# Nanobody variants against a HicB-like antitoxin

The target is a bacterial HicB-like antitoxin domain-containing protein.

Target sequence: MKQRRDIKHFRDLDVYGLAFNLLQLIKGIFMRRKHFPVIVEQDDDGIFIVTCPVFKGCHSYGHTIDEAMENIKEAIGACLDEDITEFDGYTQFVGVRDVEIAV

Starting nanobody, numbered sequentially along the chain: QVQLQESGGGLVQPGGSLRLSCAASGFTSDTGAMSWVRQAPGEGREWVSSILISIGHTYYADSVKGRFTIARDNVKNTLYLLMDSLKSDDTAVYYCARSHYGASGGGFQYWGQGTQVTVSS

Predicted structure:
């Protein structure tokens, strides 16, 4: 696996610093944000287990919800690098609801 | 120096069994996940199974559920895939993979070299 390139190093070059900042602003204007469902569960040891069902095998965990969410966000990002075009579907995620049923 | 090395692949008849091994070394943390990912000729990579390190939860692709078992020996730091009831569709190169923060179908930071599994009659 390749290491992720850190483009922040280019900010330290005075000659291109303004151009880099402008390019990042333009990129932000045209960048689409996408929402992904994450299912959060807690095991018997209190560990938070997180799953993104959009991708096969996309699971993570953390000792806090915030840690688990940061970890799954990184896993989702890695999945997107592999298959970006799969997410131009005609539906958008709007939420998950739980329903109580007497059993 | 981080290393993942698979072994145990080979030629097997349909209905047969194999056990794959992946020796892991050089990792300083017991966090994240270890996974098996396979790739058939001319196809993309397909996630097969994962285990969340230290907490032990396991996950399987629908295509292998009930036939494959993932396990990890924490003392030897070795990942296993026990494959039963093999079919021709299971023919692929099987990769051991690891990430620090979770499992995904393609988002692993470390990969082994792969071991060939061939199921033919």

All structures and effects on binding here are computed by a model, not measured.

## 1. His57Arg and Tyr59Gln

In the starting nanobody, our first template, CDR2 residue His57 hydrogen-bonds to target Asp43, and Tyr59 rests against target His59. What happens with His57Arg and Tyr59Gln together?

Predicted affinity is much lower, so the template stays. The variant has no reliable modelled placement. Losing the aromatic contact at Tyr59 may contribute, but the two swaps cannot be separated here.

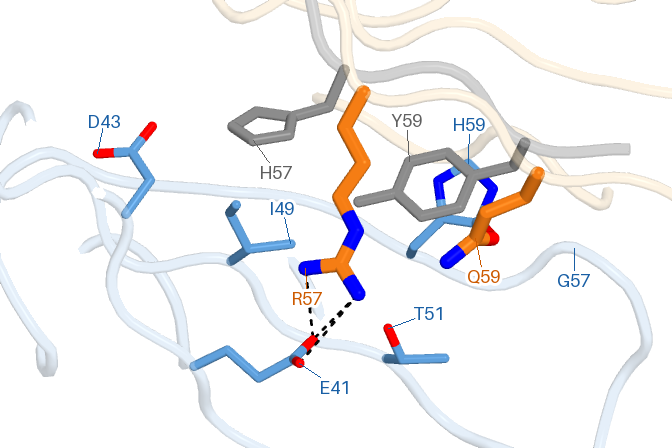
His57Arg and Tyr59Gln near target Glu41, Asp43 and His59, with old side chains gray, new ones orange and target residues blue. Throughout, dashed lines are the polar contacts of just the one model drawn; the text follows the consensus of the predictions, so the two can differ.

## 2. Ser104Glu and Phe108Leu

In CDR3, Ser104 shares a backbone hydrogen bond with target Gly57, while Phe108 has no consistent target contact. How do Ser104Glu and Phe108Leu fare?

The pair lowers predicted affinity and is dropped. Its binding geometry is uncertain. Charged glutamate may fit poorly where the two backbones meet, though an indirect effect of Leu108 is also possible.

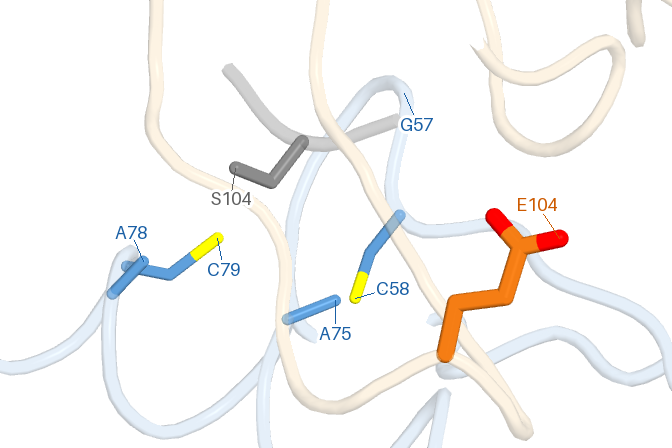
Ser104Glu, overlaid on the template's pose, near target Gly57, Ala75 and Ala78.

## 3. Asp30Lys and Gly107Lys

Asp30 in CDR1 grazes target Tyr61, and Gly107 in CDR3 brushes target Ala78. What follows from Asp30Lys with Gly107Lys?

The variant has far lower predicted affinity, and neither swap is kept. No dependable complex emerges. One possibility is that Lys107 crowds the target helix or restricts a turn that glycine allows.

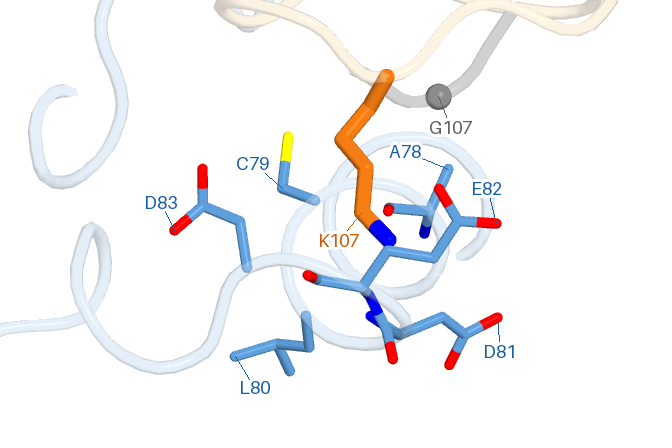
Gly107Lys beside target Ala78, Cys79 and Glu82.

## 4. Gly32Trp

The backbone of CDR1 residue Gly32 hydrogen-bonds to target Tyr61. What does Gly32Trp do?

Predicted affinity is about the same, and the template keeps glycine. Trp32 only skims target Tyr61, without the hydrogen bond. There appears to be room for the large ring, but little for it to grip.

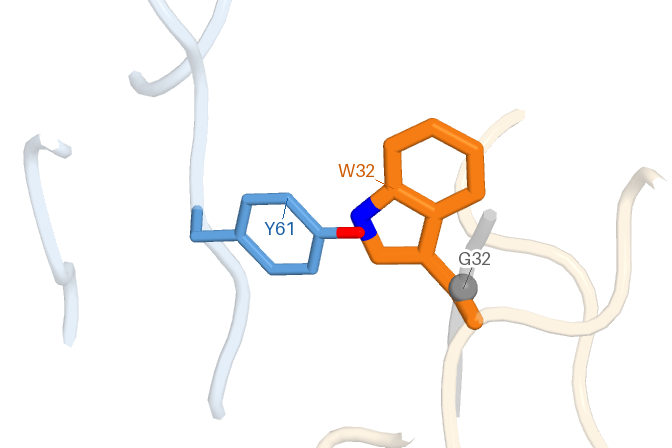
Gly32Trp next to target Tyr61.

## 5. His57Lys

Binder His57 hydrogen-bonds to Asp43, on a target strand. How does His57Lys alone compare?

With lysine, predicted affinity is lower, so histidine remains. The new contacts cannot be assigned reliably. A positive charge near an acid is apparently not enough, and the shape and reach of the side chain may matter too.

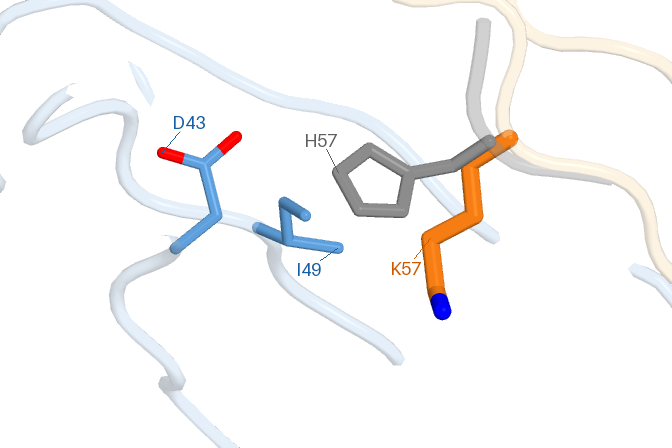
His57Lys with target Asp43 and Ile49.

## 6. Ala103Met

CDR3 residue Ala103 pairs with target His59 through a hydrogen bond between their backbones. What is the effect of Ala103Met?

This swap gives lower predicted affinity and is set aside. Although the variant cannot be placed with confidence, a plausible reason is that close backbone pairing leaves too little space for methionine.

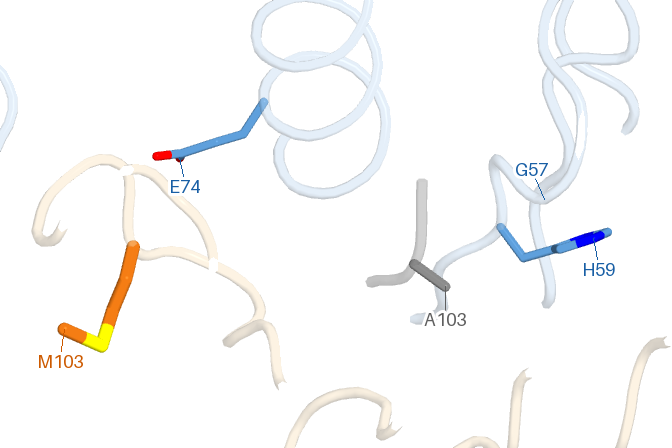
Ala103Met, superimposed on the template's pose, near target Gly57, His59 and Glu74.

## 7. Asp30Ser

Binder Asp30 has only a glancing contact with target Tyr61. Does removing its charge through Asp30Ser matter?

Predicted affinity hardly moves, and the template stands. Ser30 touches target Tyr61 just as lightly, while binder His57 gains some packing against target Asp43. The negative charge at this peripheral position seems dispensable.

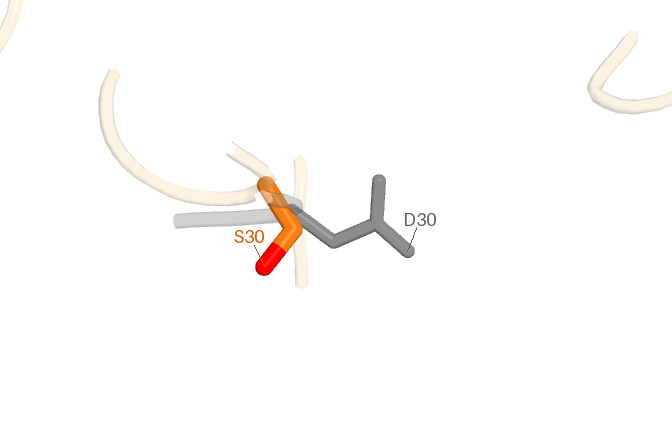
Asp30Ser, with no target residue close enough to draw.

## 8. Ile53Leu and Phe108Tyr

Neither Ile53 in CDR2 nor Phe108 in CDR3 is in steady contact with the target. What comes of Ile53Leu and Phe108Tyr?

Predicted affinity is higher, and this variant becomes the template. Neither new residue makes a lasting target contact, so the contacts do not explain the gain, and neither swap can be credited alone.

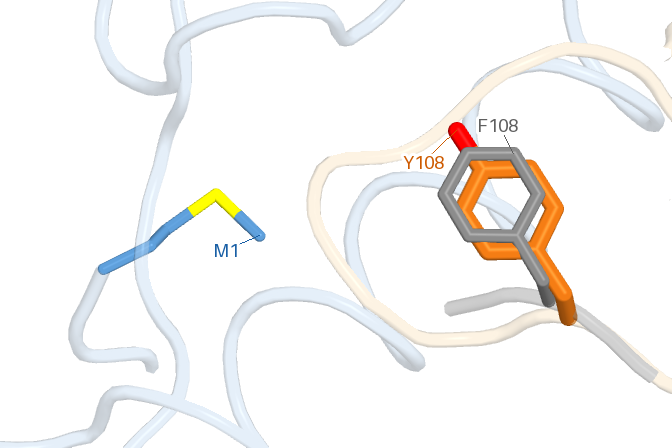
Phe108Tyr with target Met1.

## 9. Ser54Pro

In the new template, CDR2 residue Ser54 hydrogen-bonds to target Tyr61. How does Ser54Pro change the prediction?

Proline brings higher predicted affinity and is carried forward. Pro54 itself scarcely reaches target Tyr61, but its neighbours gain contacts. Binder Leu52 now lies against target His59 and Ser60, and the backbone of binder Leu53 hydrogen-bonds to target Tyr61. Proline restricts backbone rotation, so it probably holds CDR2 in a shape that suits this strand.

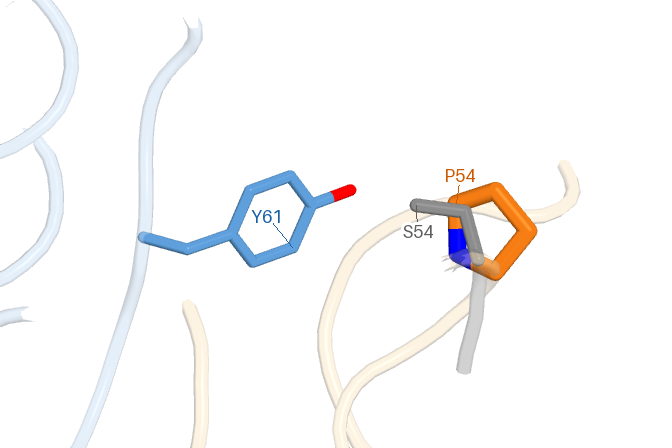
Ser54Pro beside target Tyr61.

## 10. Ile55Trp and Gly105Tyr

Ile55 in CDR2 nestles against target Ile47 and Tyr61. Gly105 in CDR3 lightly touches target Lys56, Gly57 and Cys79. What if both become aromatic, through Ile55Trp and Gly105Tyr?

Much lower predicted affinity leaves the template unchanged. The model finds no convincing bound arrangement. Either ring could be too large, with tryptophan disturbing a hydrophobic fit or tyrosine pushing CDR3 away from the target loop.

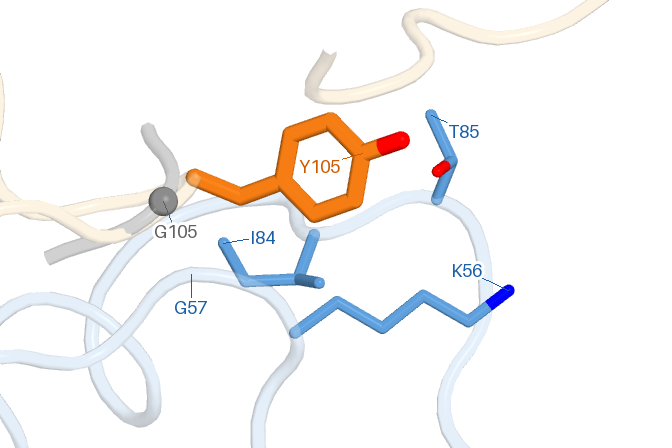
Gly105Tyr near target Lys56, Gly57, Ile84 and Thr85.

## 11. Leu52Phe and Tyr101Gly

Binder Leu52 lies across target His59, Ser60 and Tyr61. In CDR3, Tyr101 leans on target Glu74 and hydrogen-bonds through its backbone to target Ser60. Where do Leu52Phe and Tyr101Gly lead?

They lead to far lower predicted affinity and are discarded. With no trustworthy geometry, the cause is uncertain. Glycine removes the ring that meets the helix and may loosen CDR3, while phenylalanine may crowd the strand.

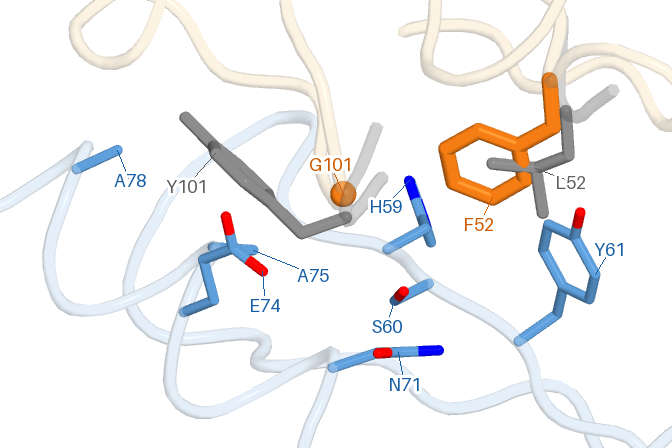
Leu52Phe and Tyr101Gly among target His59, Ser60, Tyr61 and Glu74.

## 12. Gly32Trp and Leu53Phe

Binder Gly32 now only grazes target Tyr61, to which the backbone of binder Leu53 is hydrogen-bonded. What results from Gly32Trp with Leu53Phe?

Predicted affinity is sharply lower, and the template is retained. Both positions keep their contacts, but binder Ser104 loses its backbone bond to target Gly57 and its packing against target Ala75. The added bulk may shift how the nanobody sits. Gly32Trp alone is neutral on the starting template, which suggests, without proving, that Phe53 or the combination is responsible.

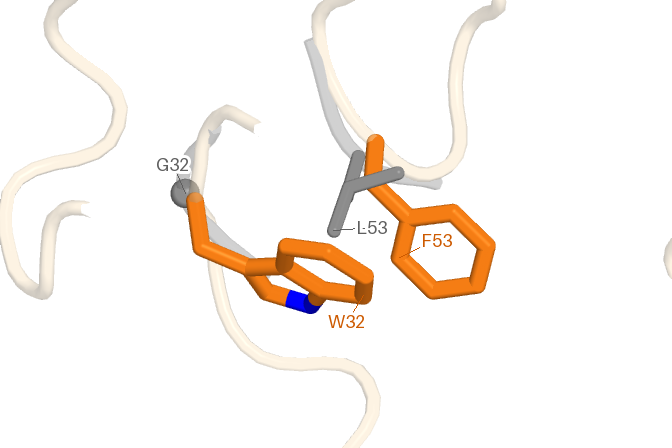
Gly32Trp and Leu53Phe, with no target residue near enough to show.

## 13. Leu53Asp and Gly105Glu

Binder Leu53 bonds through its backbone to target Tyr61, and binder Gly105 brushes target Lys56, Gly57 and Cys79. How do two acids, Leu53Asp and Gly105Glu, perform?

The result is much lower predicted affinity, so neither is adopted. Asp53 keeps the backbone bond, and Glu105 still skims target Lys56 and Cys79, though no longer Gly57. These small changes hardly explain the loss. A cost of partly burying charge is one possibility.

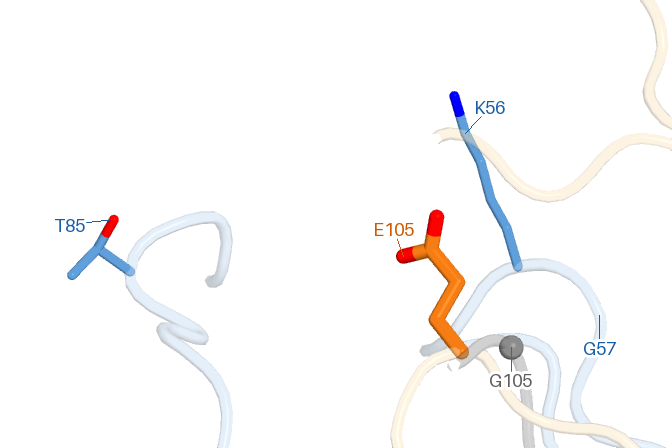
Gly105Glu with target Lys56, Gly57 and Thr85.

## 14. Leu53Ile and Gly106Phe

Binder Leu53 has its backbone bond to target Tyr61, whereas Gly106 in CDR3 has no regular partner. What happens when Leu53Ile restores the starting residue alongside Gly106Phe?

Predicted affinity comes out higher, and both swaps enter the template. Ile53 keeps the bond, Phe106 settles against target Glu82, and binder Tyr101 gains contact with target Ala78. Broader coverage of the helix is a plausible reason, although neither swap is tested alone.

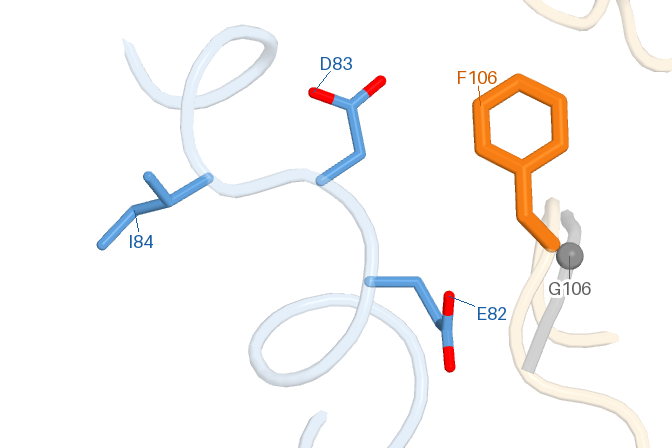
Gly106Phe beside target Glu82, Asp83 and Ile84.

## 15. His57Arg and Phe106Ala

Binder His57 hydrogen-bonds to target Asp43 and sits against both it and Ile49. Binder Phe106 rests on target Glu82. What do His57Arg and Phe106Ala do together?

There is little change in predicted affinity, and the template stays. Arg57 forms a salt bridge with target Glu41 instead, while Ala106 barely reaches target Glu82. The bridge may offset the lost packing, or both swaps may matter little. Arginine is tolerated here, hinting that Tyr59Gln contributes to the loss in variant 1, though the templates differ.

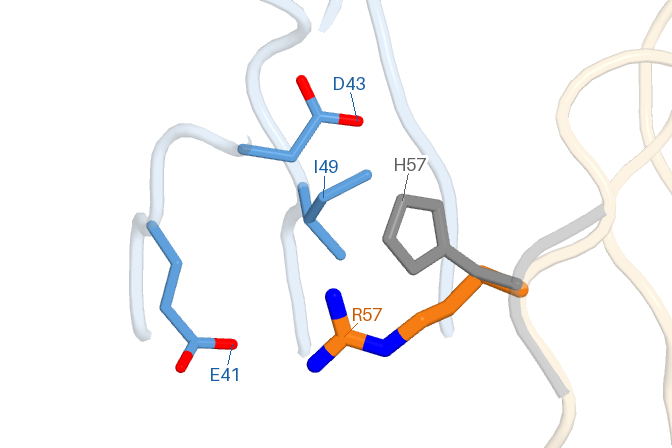
His57Arg near target Glu41, Asp43 and Ile49.

## 16. Ser104Asp

Binder Ser104 pairs with the backbone of target Gly57 and fits against target Ala75. How does Ser104Asp compare?

Aspartate makes predicted affinity far lower, so serine stays. Asp104 keeps both contacts, but binder Tyr101 loses its packing against target Ala78. A carboxylate probably suits this close, largely nonpolar spot poorly, consistent with the loss in variant 2, which carries Glu104.

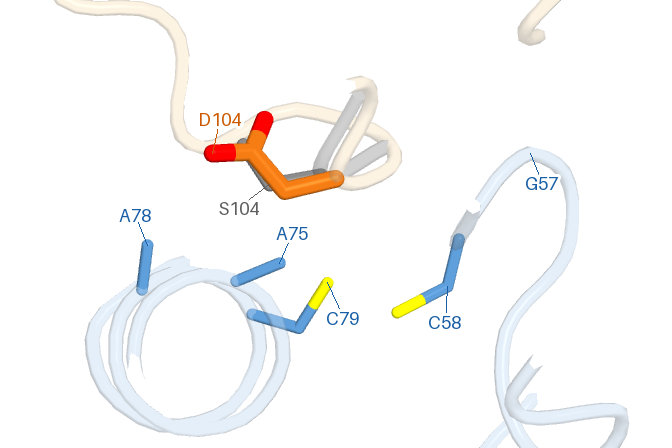
Ser104Asp among target Gly57, Cys58, Ala75, Ala78 and Cys79.

## The final design and what the target wants

Variant 14 is the best overall, with a confidently modelled interface and much higher predicted affinity than the start. It differs from the start by Ser54Pro, Gly106Phe and Phe108Tyr.

Final sequence: QVQLQESGGGLVQPGGSLRLSCAASGFTSDTGAMSWVRQAPGEGREWVSSILIPIGHTYYADSVKGRFTIARDNVKNTLYLLMDSLKSDDTAVYYCARSHYGASGFGYQYWGQGTQVTVSS

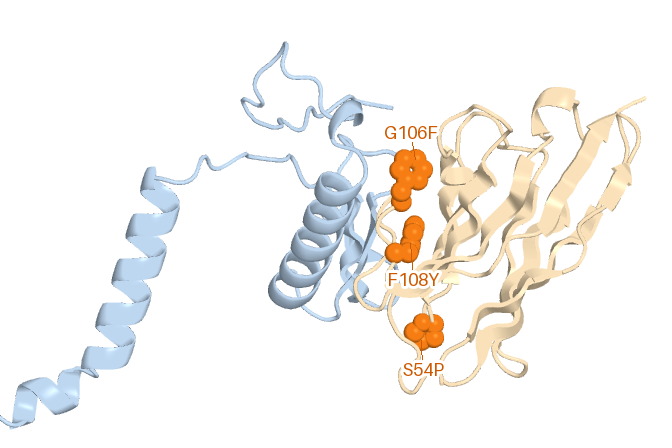
The final complex, with the target pale blue, the binder pale orange and side chains that differ from the start as orange spheres.

The predictions favor a CDR3 that brings its backbone close to the target. Binder Ala103 pairs with target His59, and binder Ser104 and Gly105 with target Gly57, an arrangement that appears to suit small, uncharged side chains. Aromatic residues flank this stretch. Tyr101 bonds through its backbone to target Ser60 and covers Glu74, Ala75 and Ala78 on the target helix, while Phe106 meets target Glu82, though its ring may not be essential.

In CDR2, the favored design has proline at 54, aliphatic Leu52 and Ile55 around target Tyr61, and Tyr59 against target His59. Binder position 57 seems to need a polar group shaped to reach a target acid, either histidine or, in one combination, arginine. In the framework, Arg45 forms a salt bridge with target Glu82, and Trp47 covers target Lys56 and Gly57; neither is varied.

The clearest swaps to avoid are Ser104Asp, Ala103Met and His57Lys, each of which lowers predicted affinity alone. With less certainty, paired swaps also argue against acids or large rings at binder positions 53 and 105, extra bulk at 52, 55 and 107, and removing the rings of Tyr59 or Tyr101.